The target was an HPt domain-containing protein from Dechloromonas.

Target sequence: MSNENAAVVLDTALGLHSMNGNVRLYCRLLKVYRDESAISLPALHSALAEGDAESIEHLAHRLKGGSGTLGLPTVQQAAQALELAAKQGAAAGQLTALLLSLESIQQQGIEAIAEYLALADTSTPEGGSAS

Starting nanobody, numbered sequentially along the chain: QVQLQESGGGLVQAGGSLRLSCAASGRTFSIANVAWFRQTPGKEREFVAAITTRYGVTLYADSVKGRLTISRGNAKNTVSLQMNVLKPDDTAVYYCAAADKRSPTTPDYWGQGTQVTVSS

Modelled complex:
């Protein structure tokens, strides 16, 4: 099995670089990102159902920024596509397709974050275990 | 159940390199991550590096940052630890460990260990 062309879901080197190598801080921010995603995805669906393109643009913009900073390039790309489409007044069908794609990609991002957090727990003395 | 077999240990001069390998067998589909730990006499095992099986996410201990690289091995169900610019402080028994997907924060399986000795 070859991985030379596989898209990177979580680029921890990039995310840690933004945090000056601070693993503890990075883990805390990844947890915040995970928790905010659980709120923002339902909010995106509600905005779509109401035809509220301005809210879609705003929520996608925030997700693009957070994912970019933390090293989730495929999520960042999907969020950017949704943001741009909403800004340009795309039809509801197009926005729906982009949101469903974003959700699928975000689920992979959350799973990769969970993998990283589990490694961080393994590498430290016994402590709390939230997953 | 899963069995782990380390290889590649030995004696090397400071500044040199070694490549450790860990081969997994048995029910390897249940493994969430593979990690390397090391232990010197009289001390507890110390985390070195880990890699996850699904997304290939890696984590390194601060003490080895920039000198060690964990990756998937050439052979199926193997993980490699490339060790560069070795220091006498890297002398230890190196253990491969694997965590089950149901409990990914706690290693469930351990190899027998391979000795790495770095001389000045």
């Amino acid at each position: 099995m070859s991985n030379e062309n596989a898209a990177v879901v979580l680029d921890t080197a990039l995310g840690l670089h933004s945090m000056n190598g601070n693993v503890r801080l990075y883990c805390r921010l990844l947890k915040v990102y995970r928790d905010e995603s659980a709120i923002s995805l339902p909010a995106l669906h509600s905005a779509l159902a109401e035809g509220d393109a301005e809210s879609i643009e705003h929520l996608a913009h925030r997700l693009k920024g957070g994912s970019g900073t933390l090293g989730l390039p495929t999520v960042q790309q999907a969020a950017q596509a949704l943001e741009l489409a909403a800004k340009q007044g795309a039809a509801a069908g197009q926005l729906t397709a982009l949101l469903l794609s974003l959700e699928s990609i975000q689920q992979q991002g959350i799973e990769a974050i969970a993998e990283y957090l589990a490694l961080a727990d393994t590498s430290t003395p016994e402590g709390g275990s939230a997953s | 159940q899963v069995q782990l077999q380390e290889s590649g240990g030995g004696l090397v001069q400071a500044g040199g390199s070694l490549r450790l390998s860990c081969a997994a067998s048995g029910r390897t589909f249940s493994i969430a991550n593979v990690a390397w730990f090391r232990q010197t006499p009289g001390k507890e095992r110390e985390f070195v590096a880990a890699i996850t099986t699904r997304y290939g996410v890696t984590l390194y201990a601060d003490s080895v940052k920039g000198r060690l690289t964990i990756s998937r091995g050439n052979a199926k169900n193997t993980v490699s630890l490339q060790m560069n610019v070795l220091k006498p402080d890297d002398t230890a028994v190196y253990y491969c460990a694997a965590a089950d997907k149901r409990s990914p924060t706690t290693p469930d399986y351990w190899g027998q260990g391979t000795q790495v000795t770095v001389s000045s």

All structures here were modelled, and every effect on binding is a prediction drawn from them, not a measurement.

## Round 1: F29D+D100G

Neither the binder's Phe29 (CDR1) nor its Asp100 (CDR3) made steady target contact. F29D+D100G was predicted to leave the nanobody better able to bind, and the variant became the incumbent. The new residues made no steady contact either. The pose shifted, parting binder Pro104 from target Ala118 and binder Thr105 from target Asp121. The contacts did not explain the gain, and neither mutation could be credited alone.

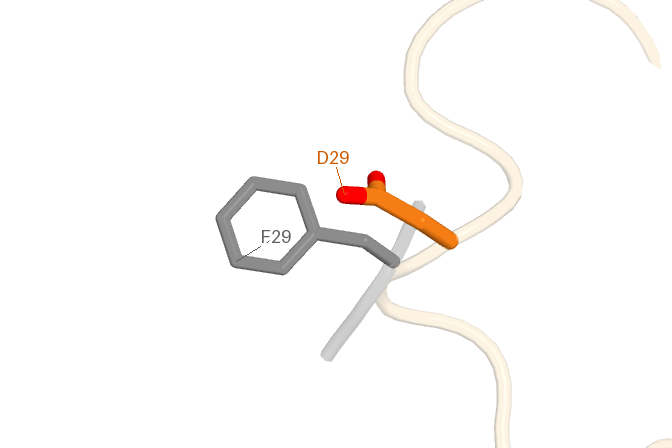
F29D, with the old side chain gray and the new one orange; target residues, blue in these close-ups, are too distant to appear. Each close-up shows one of several predicted models, with close polar atoms joined by dashes; the text goes by what most predictions agree on, which may be fewer bonds.

## Round 2: T52Y

Thr52, in the binder's CDR2, lay against target Glu115 and hydrogen-bonded to it. Under T52Y, interaction was predicted to be strongly disfavoured. The variant could not be placed reliably on the target, perhaps because an aromatic ring would not fit where a small hydroxyl side chain had sat.

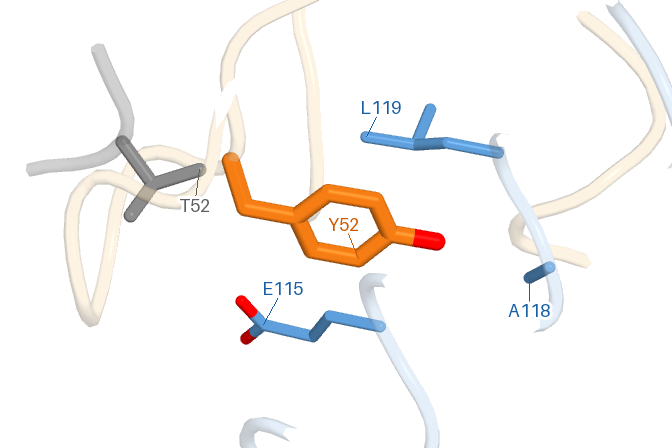
T52Y beside target Glu115, Ala118 and Leu119.

## Round 3: R54I+Y55W

In CDR2, Arg54 formed a salt bridge with target Glu111. Tyr55 hydrogen-bonded to the same glutamate and rested against it and target Val9, Gln108, Ala112 and Glu115. The R54I+Y55W variant was computed to be a much weaker binder than the incumbent. No dependable pose emerged. Removing both the positive charge and the hydroxyl may have left Glu111 without suitable partners, though the two effects could not be separated.

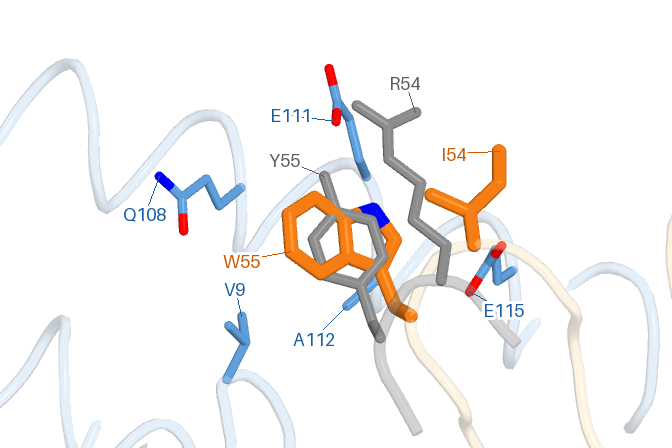
R54I+Y55W with target Val9, Gln108, Glu111, Ala112 and Glu115.

## Round 4: T52S

Binder Thr52 still touched and hydrogen-bonded to target Glu115. The binder bearing T52S was predicted to engage the target more tightly than the incumbent, and replaced it. Serine kept both interactions. The pose shifted so that binder Val57 reached Glu115, while Pro104 and Thr105 regained target Ala118 and Asp121. Dropping a methyl group while keeping the hydroxyl probably let the loop settle more comfortably.

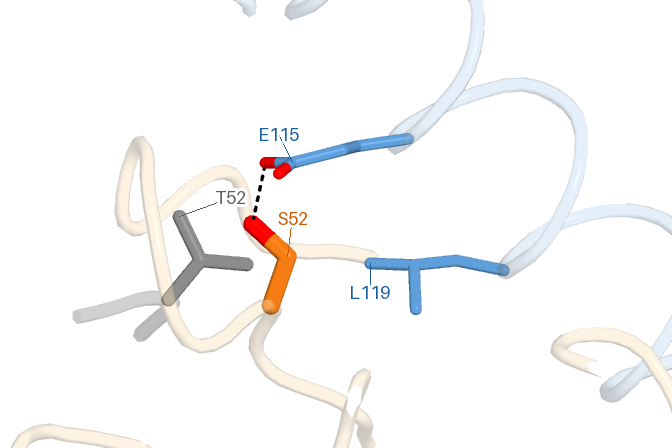
T52S beside target Glu115 and Leu119.

## Round 5: Y55N+V57M

Besides its contacts around target Glu111, binder Tyr55 made a backbone hydrogen bond with Glu115. Nearby in CDR2, Val57 sat against target Leu10, Glu115 and Tyr116. Y55N+V57M was expected to leave the nanobody far less able to bind. Its placement was uncertain. Losing the broad ring, or replacing compact valine with long, flexible methionine, could each have spoiled the fit.

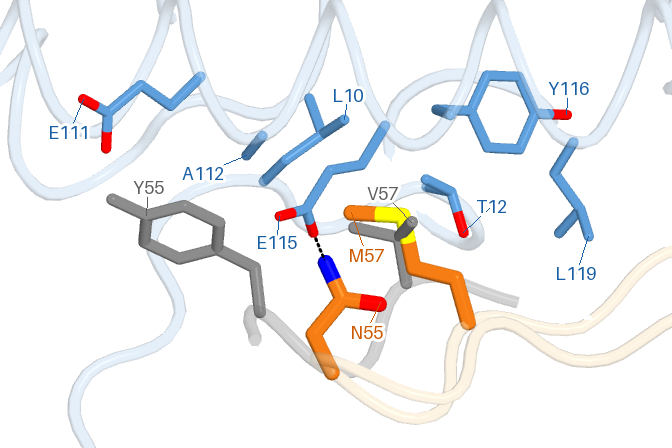
Y55N+V57M among target residues including Leu10, Glu111, Glu115 and Tyr116.

## Round 6: G56Y

Binder Gly56, in CDR2, only grazed target Glu115. Under G56Y, predicted interaction was essentially unaffected, and the incumbent stayed. Tyrosine made the same marginal contact, suggesting that there was room for a ring but little for it to grip.

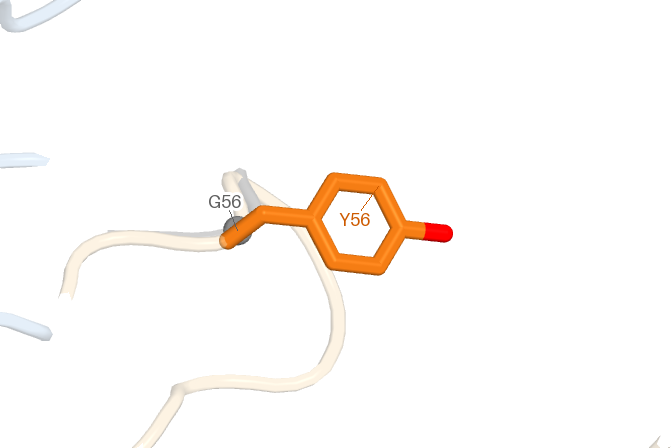
G56Y, with no target residue near enough to draw.

## Round 7: Y55Q

Binder Tyr55 spanned target Val9, Gln108, Glu111, Ala112 and Glu115. The Y55Q variant was modelled as a weaker binder than the incumbent. Glutamine kept the hydrogen bond to Glu111, the backbone bond with Glu115 and contact with Ala112, but no longer reached Val9 or Gln108. Tyrosine's value therefore seemed to lie in the reach and surface of its ring as well as in hydrogen bonding.

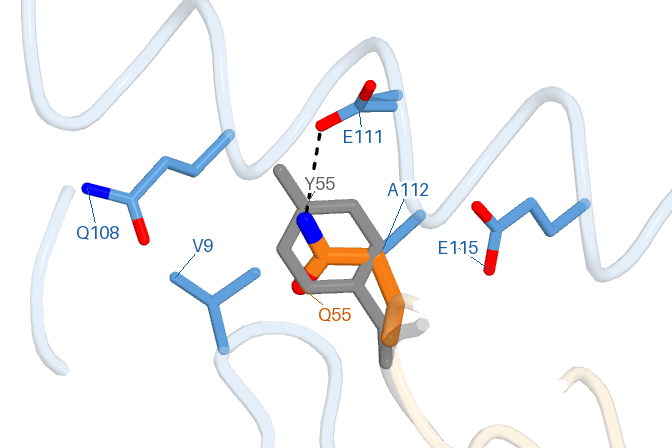
Y55Q with target Val9, Gln108, Glu111, Ala112 and Glu115.

## Round 8: L59W

Leu59, in the binder's CDR2, nestled against a hydrophobic patch of target Tyr116, Leu119 and Ala120. The binder bearing L59W was predicted to engage far less tightly than the incumbent. It found no trustworthy pose. Tryptophan is also hydrophobic, so its size and rigid shape were the likely problem.

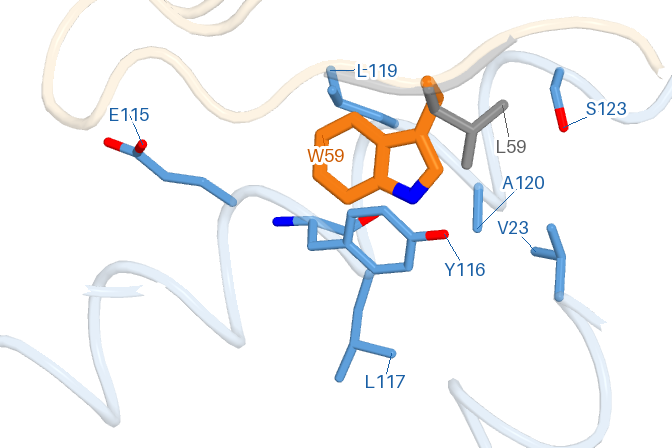
L59W laid onto the incumbent's pose, near target residues including Val23, Tyr116, Leu119 and Ala120.

## Round 9: L59Y+P104A

Binder Leu59 covered that same patch, while Pro104 in CDR3 touched target Ala118 and made a backbone hydrogen bond with Thr122. L59Y+P104A was predicted to leave the nanobody much less able to bind. Tyr59 kept leucine's contacts and added target Val23 and Ser123. Ala104 kept the backbone bond but lost Ala118, and binder Pro107 left Thr122. A crowded ring, a looser CDR3 or both may have outweighed the added contacts.

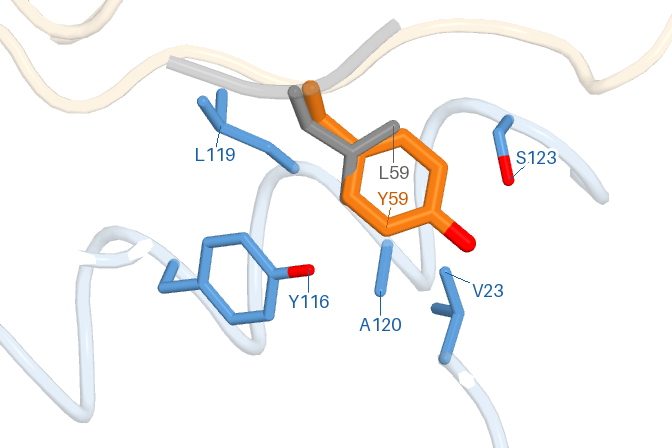
L59Y with target Val23, Tyr116, Leu119, Ala120 and Ser123.

## Round 10: G56Y+D108G

Binder Gly56 skimmed target Glu115, and binder Asp108 in CDR3 had no steady contact. Under G56Y+D108G, interaction was predicted to be favoured, and this became the incumbent. Neither position gained contacts. Since G56Y alone had been neutral, the gain pointed to D108G, by itself or together with Tyr56. Removing a negative charge might suit this acidic stretch of target, but the contacts offered no explanation.

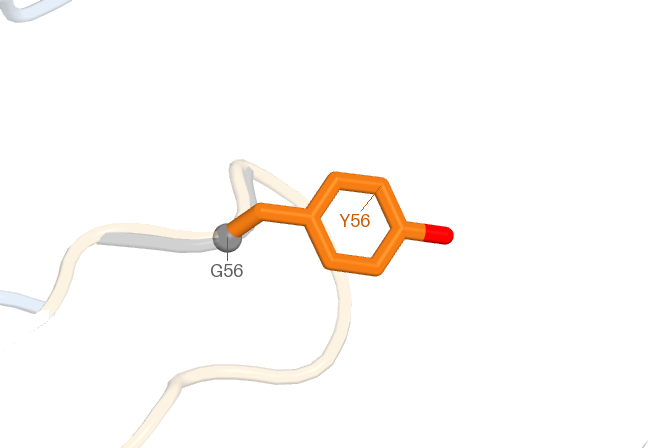
G56Y, with no target residue within drawing range.

## Round 11: K101R+R102S

The binder's Lys101 and Arg102, both in CDR3, had no lasting contact with the target. The K101R+R102S variant was about the same as the incumbent in computed binding and was not kept. The replacements also stayed clear, which probably explained why losing a positive charge mattered so little.

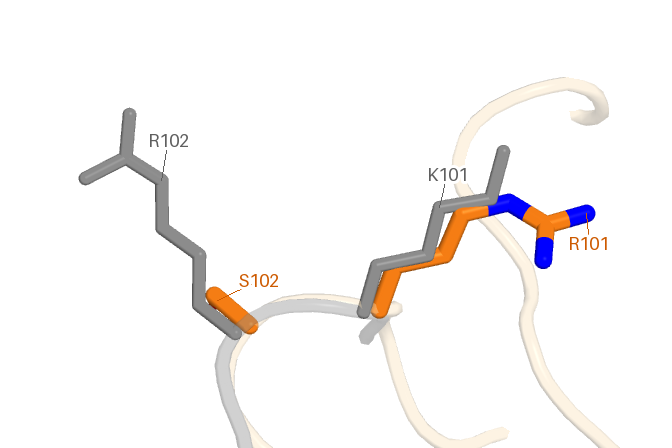
K101R+R102S, with no target residue close enough to show.

## Round 12: S52T

Binder Ser52 touched and hydrogen-bonded to target Glu115. The binder bearing the reversion S52T was predicted to engage less tightly than the incumbent. Threonine kept the hydrogen bond and added contact with target Leu119, but binder Val57 lost Glu115. As in round 4, the extra methyl seemed to hold that part of the loop off the helix.

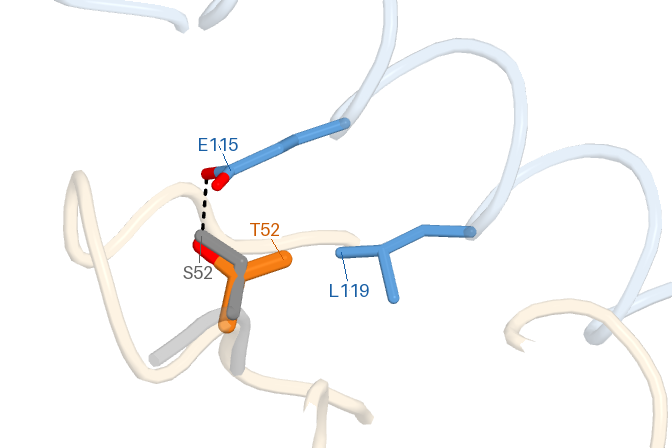
S52T beside target Glu115 and Leu119.

## Round 13: A50T

Ala50, at the start of the binder's CDR2, rested on target Leu119. A50T was expected to leave the nanobody less able to bind. Threonine still touched Leu119, but the pose moved: binder Asn33 lost Leu119, framework Phe47 lost target Ser123, and Pro104 lost target Ala118. The larger, branched side chain probably acted as a wedge.

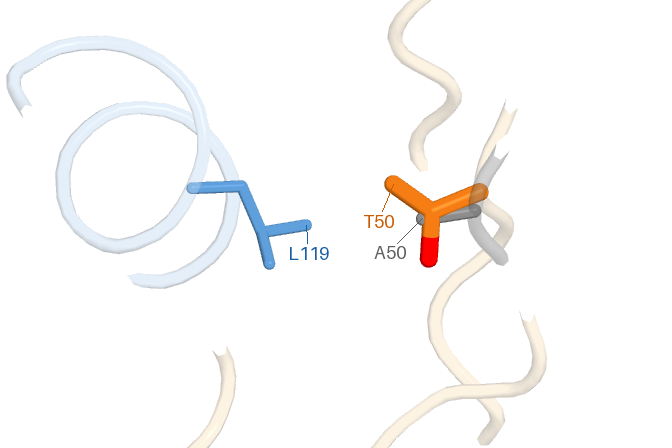
A50T beside target Leu119.

## Round 14: T58H+L59E

In CDR2, Thr58 brushed target Thr12, Tyr116 and Leu119, while Leu59 lay against Tyr116, Leu119 and Ala120. Under T58H+L59E, interaction was predicted to be heavily disfavoured. His58 remained peripheral. Glu59 touched and hydrogen-bonded to Tyr116 but gave up Leu119 and Ala120, and binder Pro107 lost target Thr122. A carboxylate on a hydrophobic patch was the likelier cause, although it was not tested alone.

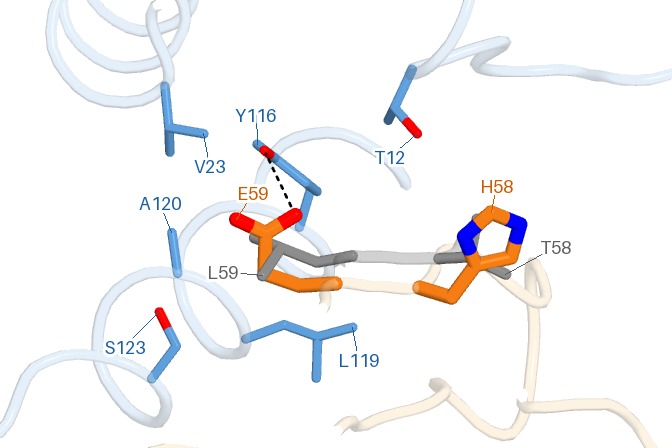
T58H+L59E near target residues including Thr12, Tyr116, Leu119 and Ala120.

## Round 15: R54G+L59P

Binder Arg54 paired with target Glu111, and binder Leu59 held the patch around target Leu119. The R54G+L59P variant was predicted to be a far weaker binder than the incumbent. No convincing complex was obtained. Glycine could not form the salt bridge, and proline may have distorted the backbone; either could have been responsible.

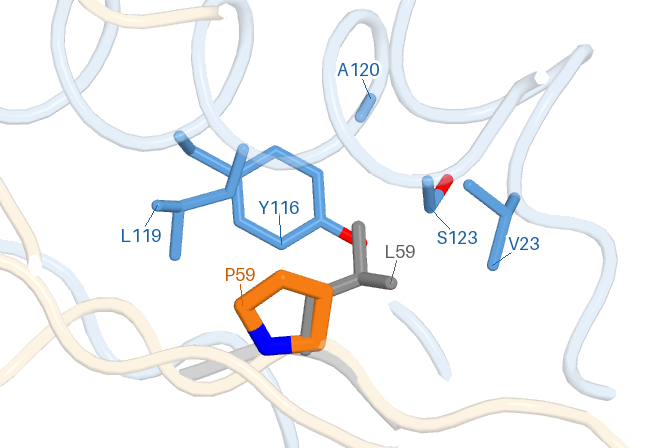
L59P laid onto the incumbent's pose, near target Val23, Tyr116, Leu119, Ala120 and Ser123.

## Round 16: V57S

Binder Val57 contacted target Leu10, Glu115, Tyr116 and Leu119. The binder bearing V57S was predicted to engage much less tightly than the incumbent. Serine retained only Tyr116, though binder Leu59 picked up target Val23. A small polar side chain apparently could not fill this mostly hydrophobic site.

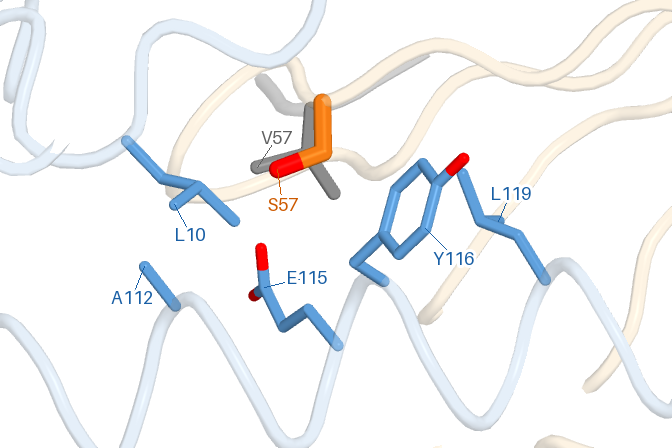
V57S with target Leu10, Ala112, Glu115, Tyr116 and Leu119.

## The final design and what the target wants

The best design came from round 10 and carried F29D+T52S+G56Y+D100G+D108G. It was predicted to bind far better than the starting nanobody, with a confidently modelled interface.

Final sequence: QVQLQESGGGLVQAGGSLRLSCAASGRTDSIANVAWFRQTPGKEREFVAAISTRYYVTLYADSVKGRLTISRGNAKNTVSLQMNVLKPDDTAVYYCAAAGKRSPTTPGYWGQGTQVTVSS

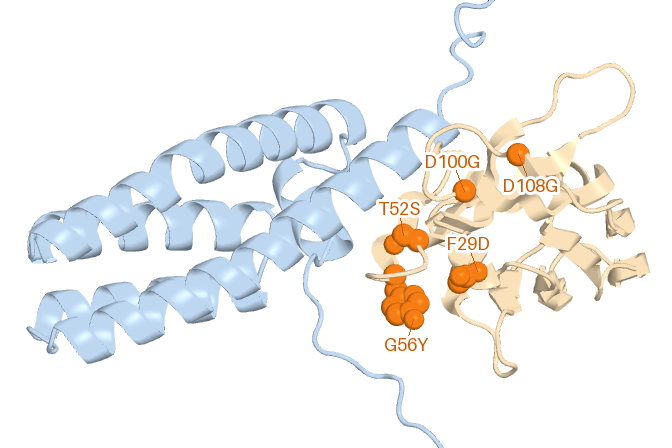
The final complex, with the target pale blue, the binder pale orange and side chains that differ from the start as orange spheres.

The predictions favoured a close fit of CDR2 along the target's helical stretch from Gln108 to Ser123. At the acidic end, they favoured binder Tyr55 for its ring and its hydrogen bond to Glu111, and Ser52 as a small partner for Glu115. The Arg54 salt bridge to Glu111 looked worth keeping, though Arg54 was never mutated alone. Around target Tyr116 and Leu119, they favoured modest hydrophobic side chains: Ala50, Val57 and Leu59.

Binder Pro104, Thr105 and Pro107 supported this core at target Ala118, Asp121 and Thr122. Asn33 touched target Leu119, framework Phe47 met Thr122 and Ser123, and Arg72 formed a salt bridge with Glu4. None of these was tested individually.

The predictions argued against extra bulk at binder positions 50, 52 and 59, glutamine at 55, serine at 57 and probably charge at 59. Positions 56, 101 and 102 tolerated the changes tried. Both rounds that replaced a CDR3 aspartate with glycine improved predicted binding, though each included a second mutation and the contacts did not show why.